# Reading a Nanobody Interface on a Kiwifruit Proteinase Inhibitor

## The site and the starting design

One phenylalanine gives this site its character: a large, flat, greasy side chain held in a helix, with a serine and an aspartate close by in the sequence. A binder here has to cover an oily patch while also satisfying the polar groups around it. The target is a protein from kiwifruit (Actinidia), resembling wound-induced proteinase inhibitor 1, and the binder is a nanobody. Every structure and every outcome below is calculated, not measured, so whether any of these designs binds in reality is unknown.

Target sequence: MEAVKNFGCLPCDCSGNSCGKDPSFQGIKLEWPELVGAKQSYATAVIEKENPLVTVIPLPEGAVGLTDLCCNRVYLFVTKLGGVVIQVPRVG

Starting nanobody sequence: EVQLVESGGGLVQAGGSLGLSCSASGLTSSIPLMGWYRQAPGKQREFVARILTSGSTNYADTVKGRFTISRDNAKNTVYLQMNSLKPEDTAVYYCSSLTRRFRSYWGQGTLVTVSS

A model of the two together, with the target as the first chain:
């Protein structure tokens, strides 16, 4: 079987639509409500350890992320770079 | 480019055991998700098991308790230990991997035949 490649971010609704259909994604953590109020560096380490498919992208208060949805991305909204998490981190 | 090579397939009597392995090359870092699928003749490919670099696993219901997936992160190698084999486990077994860029790679498959 030949490899299947995707350019850039895979469009998926990680709330259970396209990302959740293949059984290989069952049981993979997609949100971290327990990390609200945590330091950015701690939250980044926890998220990337618990879901090794994602990259954490910190965004300071007032910044906006891209409008697409990605199964390999977590926007981490923080008070400032190096500050504390202000929203529940979620894959998307 | 990632290349996956399976080994360990063969003919085994029902009730027996068989171990499969799959080595990935072409990367210097651990592949986040590695797993196994199988396809019996005339059937759709079905999920068997997957394992994350963290050691977290998920299994198809039809193999839980009989199959164990494991991995060696340093070698990018995934293993499938199959015990209590049944004729319905007869299939071509494919190694799969998914990178952080969501690129999927598949092996060529290894045939497992379970005779009654």
């Amino acid at each position: 079987m030949e490899a299947v490649k995707n350019f850039g971010c895979l469009p998926c609704d990680c709330s259970g639509n396209s990302c959740g259909k293949d059984p290989s994604f069952q049981g993979i953590k997609l949100e971290w409500p327990e990390l609200v109020g945590a330091k950015q560096s701690y939250a980044t380490a926890v998220i990337e350890k618990e879901n090794p498919l994602v990259t954490v992208i910190p965004l300071p208060e007032g910044a906006v992320g891209l409008t697409d949805l990605c199964c390999n991305r977590v926007y981490l909204f923080v008070t400032k770079l190096g500050g504390v998490v202000i929203q529940v981190p979620r894959v998307g | 480019e990632v290349q996956l090579v399976e080994s360990g397939g063969g003919l085994v009597q029902a009730g027996g055991s068989l171990g499969l392995s799959c080595s990935a090359s072409g990367l210097t870092s651990s592949i986040p998700l590695m797993g196994w699928y199988r396809q019996a003749p005339g059937k759709q490919r079905e999920f068997v098991a997957r394992i994350l670099t963290s050691g977290s696993t998920n299994y198809a219901d039809t193999v839980k308790g009989r199959f164990t997936i494991s991995r060696d992160n340093a070698k990018n190698t995934v293993y499938l230990q199959m015990n209590s084999l049944k004729p319905e486990d007869t299939a071509v077994y494919y190694c799969s991997s998914l990178t952080r860029r969501f690129r999927s790679y598949w092996g060529q498959g290894t045939l497992v035949t379970v005779s009654s």

Residues are numbered sequentially along each chain as shown, not by an antibody scheme. The phenylalanine is target F25, and its neighbors are target S24 and D22. In the starting model, binder L98 and F102 in CDR3 pack against F25. Target P52 and L53 form a second greasy stretch, met by binder P32 and L33 from CDR1, L52 from CDR2, and CDR3. The starting nanobody is the first working design, and a mutant replaces it only if its computed binding goes up.

## CDR1 and CDR2 near target S24 and P52

Q: The first mutant carries two replacements, L33K in CDR1 and S104F in CDR3. What happens to computed binding?

A: Computed binding goes down sharply, and the working design stays as it is. L33 packs on target S24 and L53, while S104 has no lasting contact with the target. With both replaced, the model no longer settles on a trustworthy placement. Putting a charged lysine where a greasy leucine meets L53 may be part of the trouble, but the pair cannot be separated here.

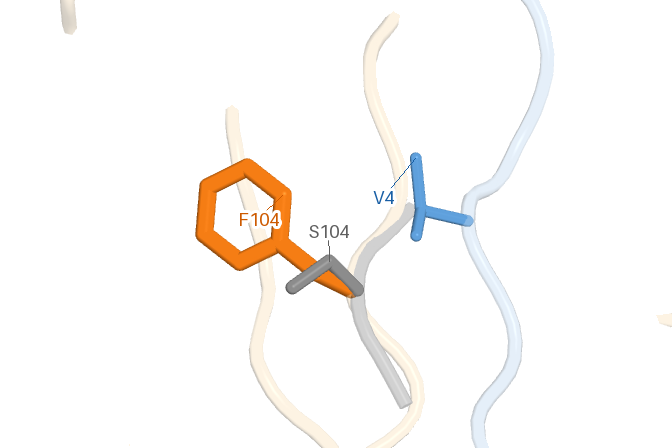
Close-up of S104F laid onto the earlier design's pose, with the old side chain gray, the new one orange and target V4 blue. Dashes in these pictures mark polar contacts in a single prediction; only those that persist from model to model count as bonds in the text.

Q: R50 sits in CDR2. What does R50A do?

A: It sends computed binding down by a large margin, so R50 is kept. The arginine side chain hydrogen-bonds to the backbone of target S24 and Q26 and also packs on S24. Alanine is too small and nonpolar to replace those bonds, which probably explains the loss; no reliable pose emerges for the mutant.

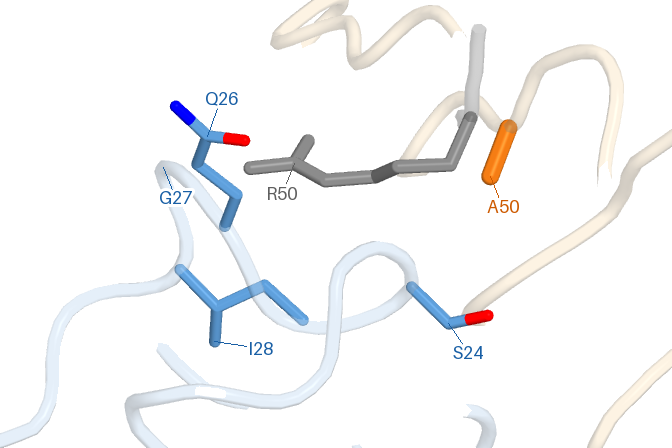
Close-up of R50A with target S24, Q26, G27 and I28.

Q: L52, also in CDR2, becomes its near twin in L52I. Does so mild a replacement matter?

A: Yes: computed binding goes down, plainly though not drastically, and the replacement is dropped. L52 packs on target I28 and P52, and the isoleucine version has no dependable pose to compare. Since the two side chains match in size and greasiness, the difference in their branching may be what counts.

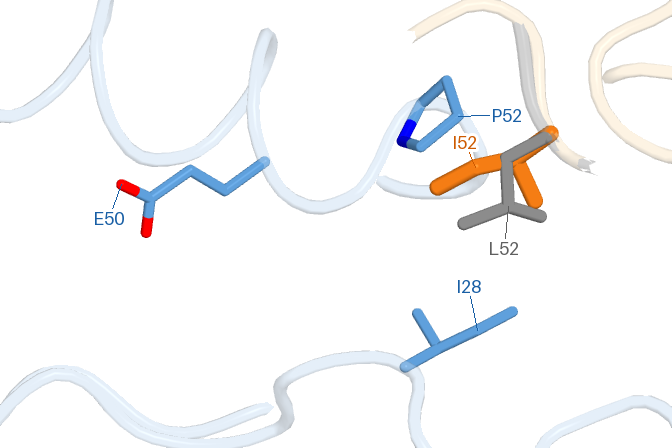
Close-up of L52I with target I28, E50 and P52.

Q: What if position 50 receives a large aromatic side chain instead, in R50Y?

A: Computed binding again goes down sharply, and R50 remains. Tyrosine has bulk and a polar group, but it lacks arginine's positive charge and long, flexible chain. That may be why it cannot stand in for the contacts with S24 and Q26, although the model offers no firm pose to confirm this.

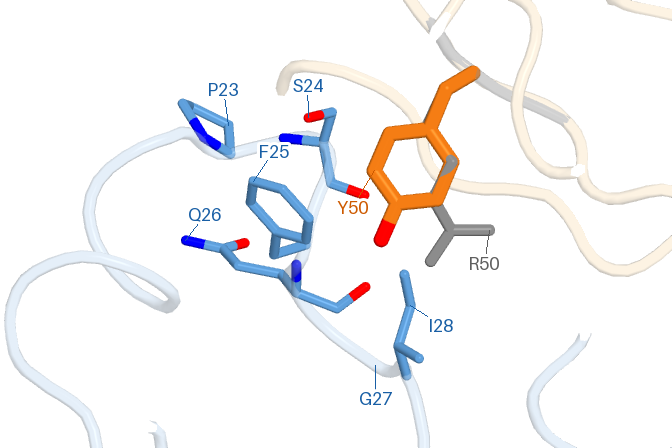
Close-up of R50Y laid onto the earlier design's pose, with target P23, S24, F25, Q26, G27 and I28.

## The far end of CDR3

Q: R103 lies late in CDR3. What does reversing its charge, in R103E, do?

A: Computed binding stays about level, so the working design is unchanged. R103 makes no lasting contact with the target, and E103 only grazes target A3. A side chain with so little to touch probably has little influence, even when its charge flips.

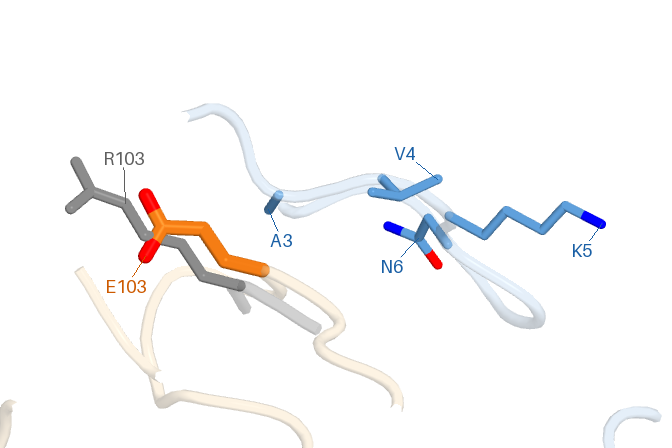
Close-up of R103E with target A3, V4, K5 and N6.

Q: A mutant combines R103K with Y105F, two conservative replacements in the same stretch. Which way does it move?

A: Hardly either way: computed binding is about the same, and neither replacement is carried forward. Neither position holds steadily to the target before or after. The likely reason is simply that both side chains sit outside the working contacts.

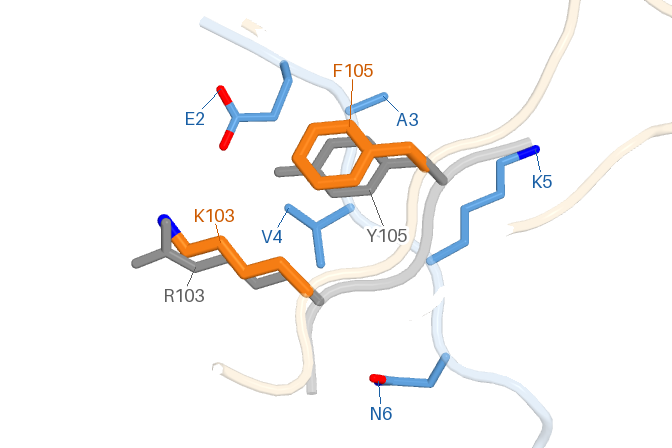
Close-up of R103K and Y105F with target E2, A3, V4, K5 and N6.

Q: S104 lies between those two positions. What does S104R do on its own?

A: Computed binding goes up, and S104R joins the working design. The serine has no steady partner, whereas R104 forms a salt bridge with target D22 and a hydrogen bond to S24. Pairing a positive side chain with the negative aspartate is the probable source of the gain. Nearby, binder R100 loses its hydrogen bonds to the backbone of V54 and to T55, and picks up one to the backbone of P52.

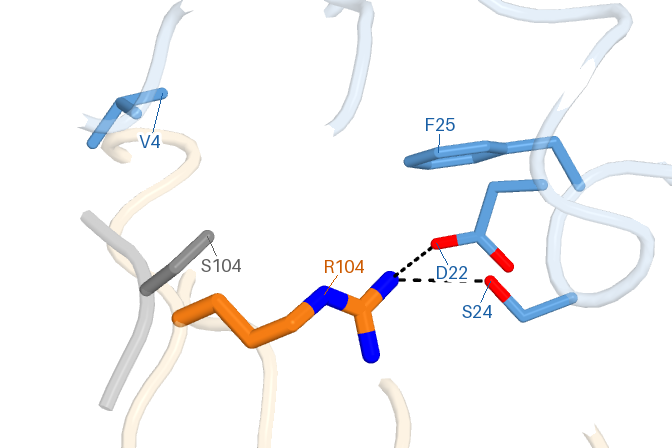
Close-up of S104R with target V4, D22, S24 and F25.

## CDR3 near target L53, CDR2 near target K49

Q: Two CDR3 positions change together in L98V and R100K. What is the result?

A: Computed binding goes up, and both replacements are kept. L98 packs on target F25 and L53; V98 is modelled against F25 alone. R100 packs on L53, its side chain bonds to the backbone of P52, and its own backbone bonds to N72; of these, K100 keeps only the packing on L53. Binder L33 gains packing on F25. The listed contacts do not explain the improvement, and nothing shows which replacement deserves the credit.

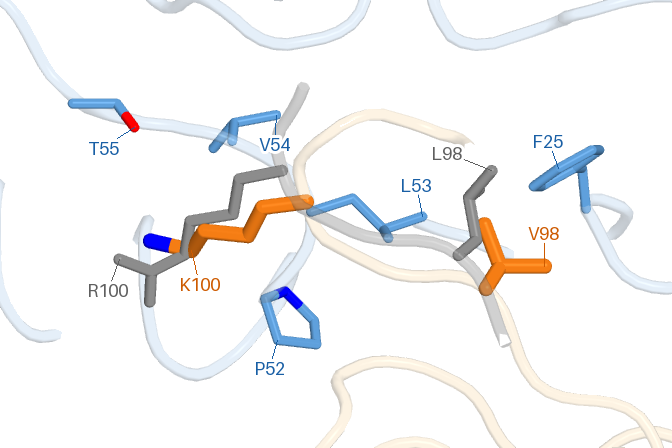
Close-up of L98V and R100K with target F25, P52, L53, V54 and T55.

Q: S54 is in CDR2. What does S54N change?

A: Computed binding goes up, and N54 enters the working design. The serine only brushes target K49, while the asparagine side chain hydrogen-bonds to the backbone of K49 and E50. Asparagine is larger and has an amide group, so it can plausibly reach polar backbone that serine misses.

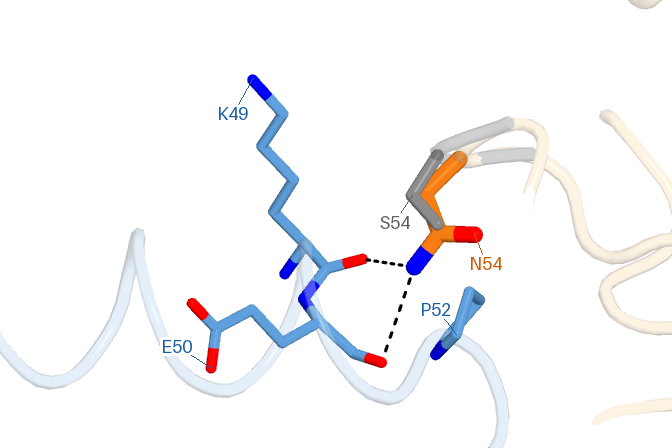
Close-up of S54N with target K49, E50 and P52.

## CDR3 with its CDR1 and CDR2 neighbors

Q: F102 sits in the greasy center of CDR3's contact. What happens in F102R?

A: Perhaps surprisingly, computed binding is about the same, and F102 stays. The phenylalanine packs on target C19, F25, L53, C71 and N72. Arginine still packs on F25, C71 and N72, gives up C19 and L53, and gains a hydrogen bond to the backbone of S18. The new polar contact may roughly offset the lost packing.

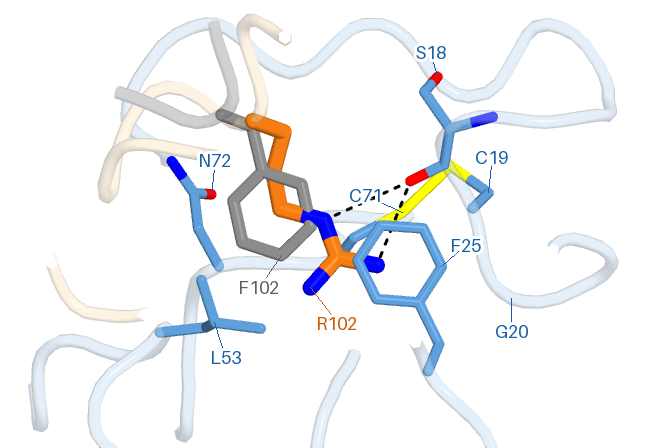
Close-up of F102R with target S18, C19, G20, F25, L53, C71 and N72.

Q: One mutant joins N58P in CDR2 to K100Y in CDR3. How does it fare?

A: Computed binding goes down sharply, and neither replacement is adopted. N58's side chain hydrogen-bonds to the backbone of target P23, and proline has no polar side chain to do the same. K100 packs on L53, bonds through its side chain to the backbone of V54, and bonds through its own backbone to N72. The mutant yields no pose worth trusting, and the pair alone does not say how the blame divides.

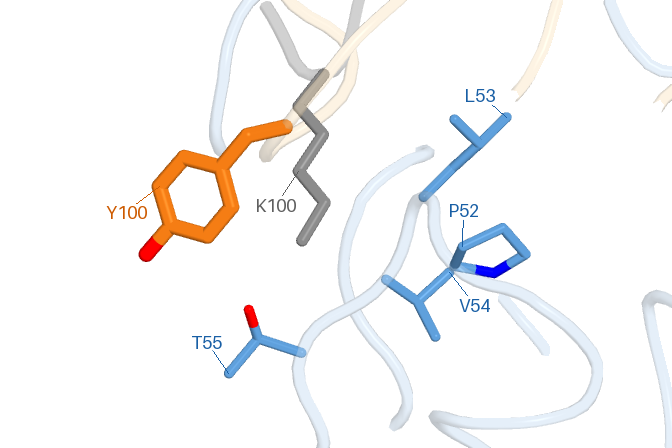
Close-up of K100Y with target P52, L53, V54 and T55.

Q: Another pairs P32K in CDR1 with R104F in CDR3. What follows?

A: A large drop in computed binding, so P32 and R104 both stay. P32 packs on target P52 and L53, and R104 holds the salt bridge with D22 and the hydrogen bond to S24. Phenylalanine has no charge to offer D22, a likely part of the cost, but P32K changes at the same time and the model finds no secure placement.

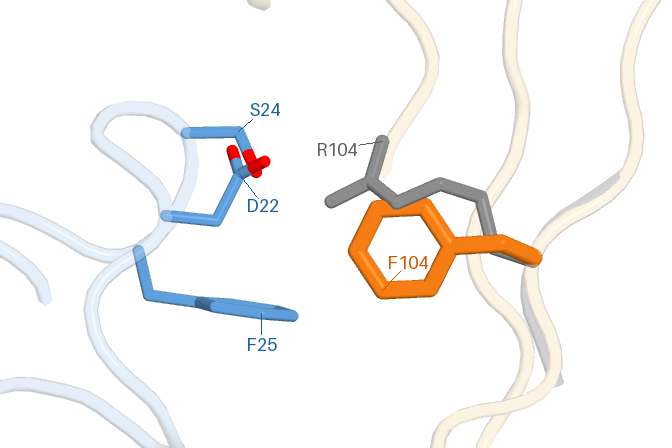
Close-up of R104F laid onto the earlier design's pose, with target D22, S24 and F25.

Q: What does K100Y do without its CDR2 partner?

A: Computed binding goes down, plainly but less severely than in the pair with N58P, which suggests that the proline adds harm of its own. K100 is retained. Y100 merely skims target P52, L53 and N72, losing the bonds to V54 and N72, while binder F102 gains packing on L10. Tyrosine's lack of a positive charge may be part of the reason.

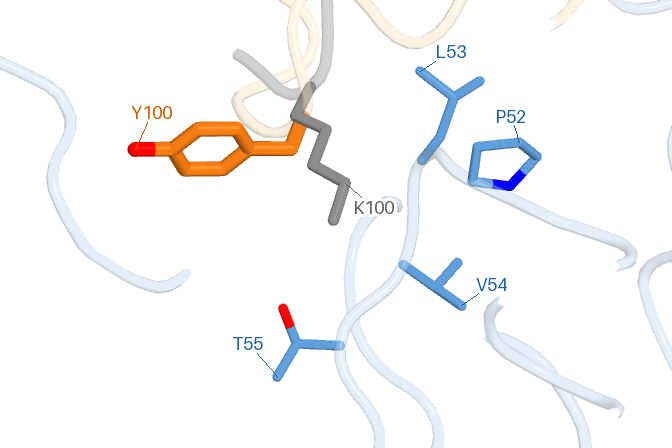
Close-up of K100Y with target P52, L53, V54 and T55.

## Back to target S24 and its surroundings

Q: L33 in CDR1 takes on an aromatic ring in L33Y. What is the outcome?

A: Computed binding goes down sharply, and leucine is kept. Locally the mutant looks richer: Y33 still packs on target S24, F25 and L53, and adds packing on I28 and a hydrogen bond to the backbone of S24. Binder N54 also packs on P52. Yet Y37 loses its hydrogen bond to D22, and R104 loses its salt bridge there. The bulkier ring may cost more at D22 than it earns beside S24.

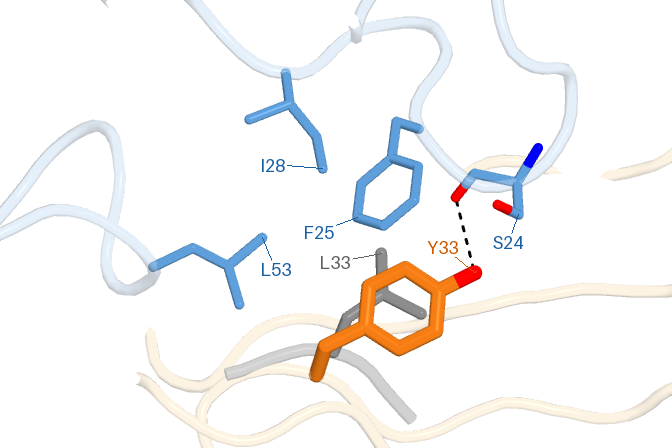
Close-up of L33Y with target S24, F25, I28 and L53.

Q: Can a smaller polar side chain serve at position 50, as in R50N?

A: No, according to the model: computed binding goes down by a wide margin, and R50 stays. In the working design R50 bonds to the backbone of S24 and Q26 and packs on S24 and I28. Asparagine is polar but shorter and uncharged, so it probably cannot cover the same ground. No credible pose is available to check.

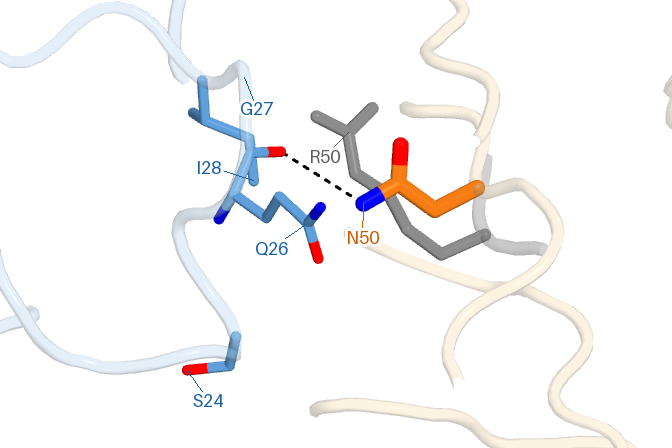
Close-up of R50N with target S24, Q26, G27 and I28.

## CDR3 near target F7 and L53

Q: R101 is a charged residue in CDR3. What does the greasy replacement R101L do?

A: Computed binding is essentially level, and R101 is left in place. The arginine only brushes target V4, F7 and N72, and leucine brushes F7 and N72. With contact so light on both sides, the side chain's character probably matters little.

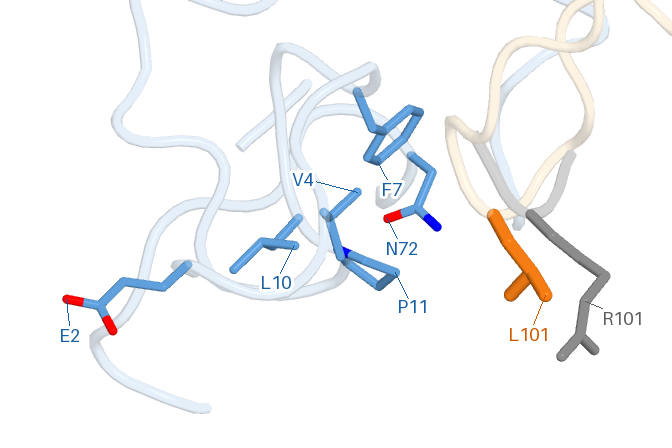
Close-up of R101L with target E2, V4, F7, L10, P11 and N72.

Q: What does K100I, a greasy replacement facing greasy L53, do?

A: Computed binding goes down, and K100 is kept. I100 makes only glancing contact with target P52, L53, V54, T55 and N72, and the bonds to V54 and N72 disappear. F102 again gains packing on L10, without rescuing the result. Like tyrosine, isoleucine lacks lysine's charge, which may be why neither serves here.

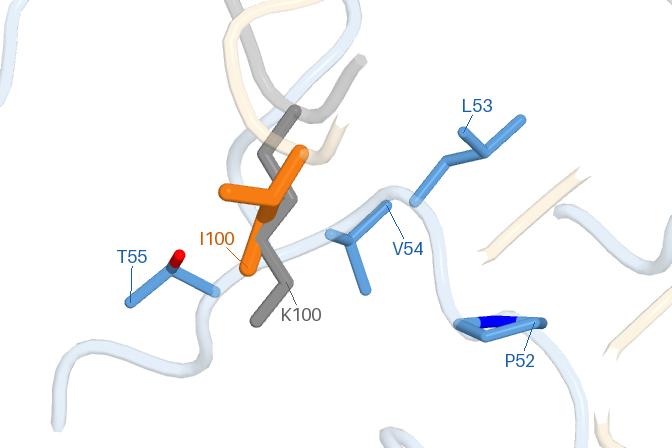
Close-up of K100I with target P52, L53, V54 and T55.

## The finished interface

The best design overall is the working design that carries S104R, L98V, R100K and S54N. Its computed binding is far above that of the starting nanobody, though the predicted interface earns only moderate confidence.

Final nanobody sequence: EVQLVESGGGLVQAGGSLGLSCSASGLTSSIPLMGWYRQAPGKQREFVARILTNGSTNYADTVKGRFTISRDNAKNTVYLQMNSLKPEDTAVYYCSSVTKRFRRYWGQGTLVTVSS

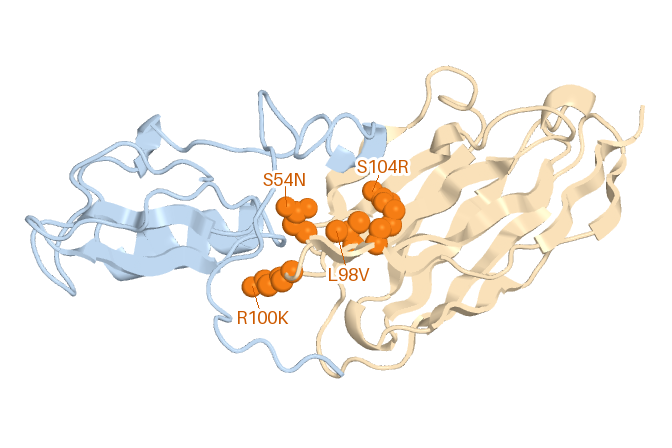
The whole final complex, with the target pale blue, the binder pale orange, and the side chains that differ from the start shown as orange spheres.

## What this target wants from a binder

The predictions favor a greasy core with well-placed polar contacts around it. Arginine at position 50 is the firmest requirement: alanine, tyrosine and asparagine all fail badly there, so a long, positively charged side chain facing the backbone of target S24 and Q26 looks hard to replace. Position 33 favors leucine. Tyrosine alone is costly, and lysine fares badly too, though only in company with S104F. At position 52, leucine is preferred even over isoleucine.

Around that core, position 104 favors arginine to pair with target D22. Phenylalanine there appears only in losing pairs, so its own cost is unsettled. Position 54 favors asparagine, which reaches the backbone of K49 and E50. Position 100 favors lysine over tyrosine or isoleucine, but whether lysine beats arginine, or valine beats leucine at 98, remains open because those replacements arrive together. Keeping N58 and P32 is the cautious choice, since replacements there were tried only in pairs that fared badly.

Positions 101, 103 and 105 tolerate the replacements tried and seem to offer little leverage. F102 tolerates arginine without gaining from it. Above all, the predictions advise against giving up the contacts at S24 and D22 for extra bulk: as L33Y shows, more contacts in one spot need not mean stronger computed binding.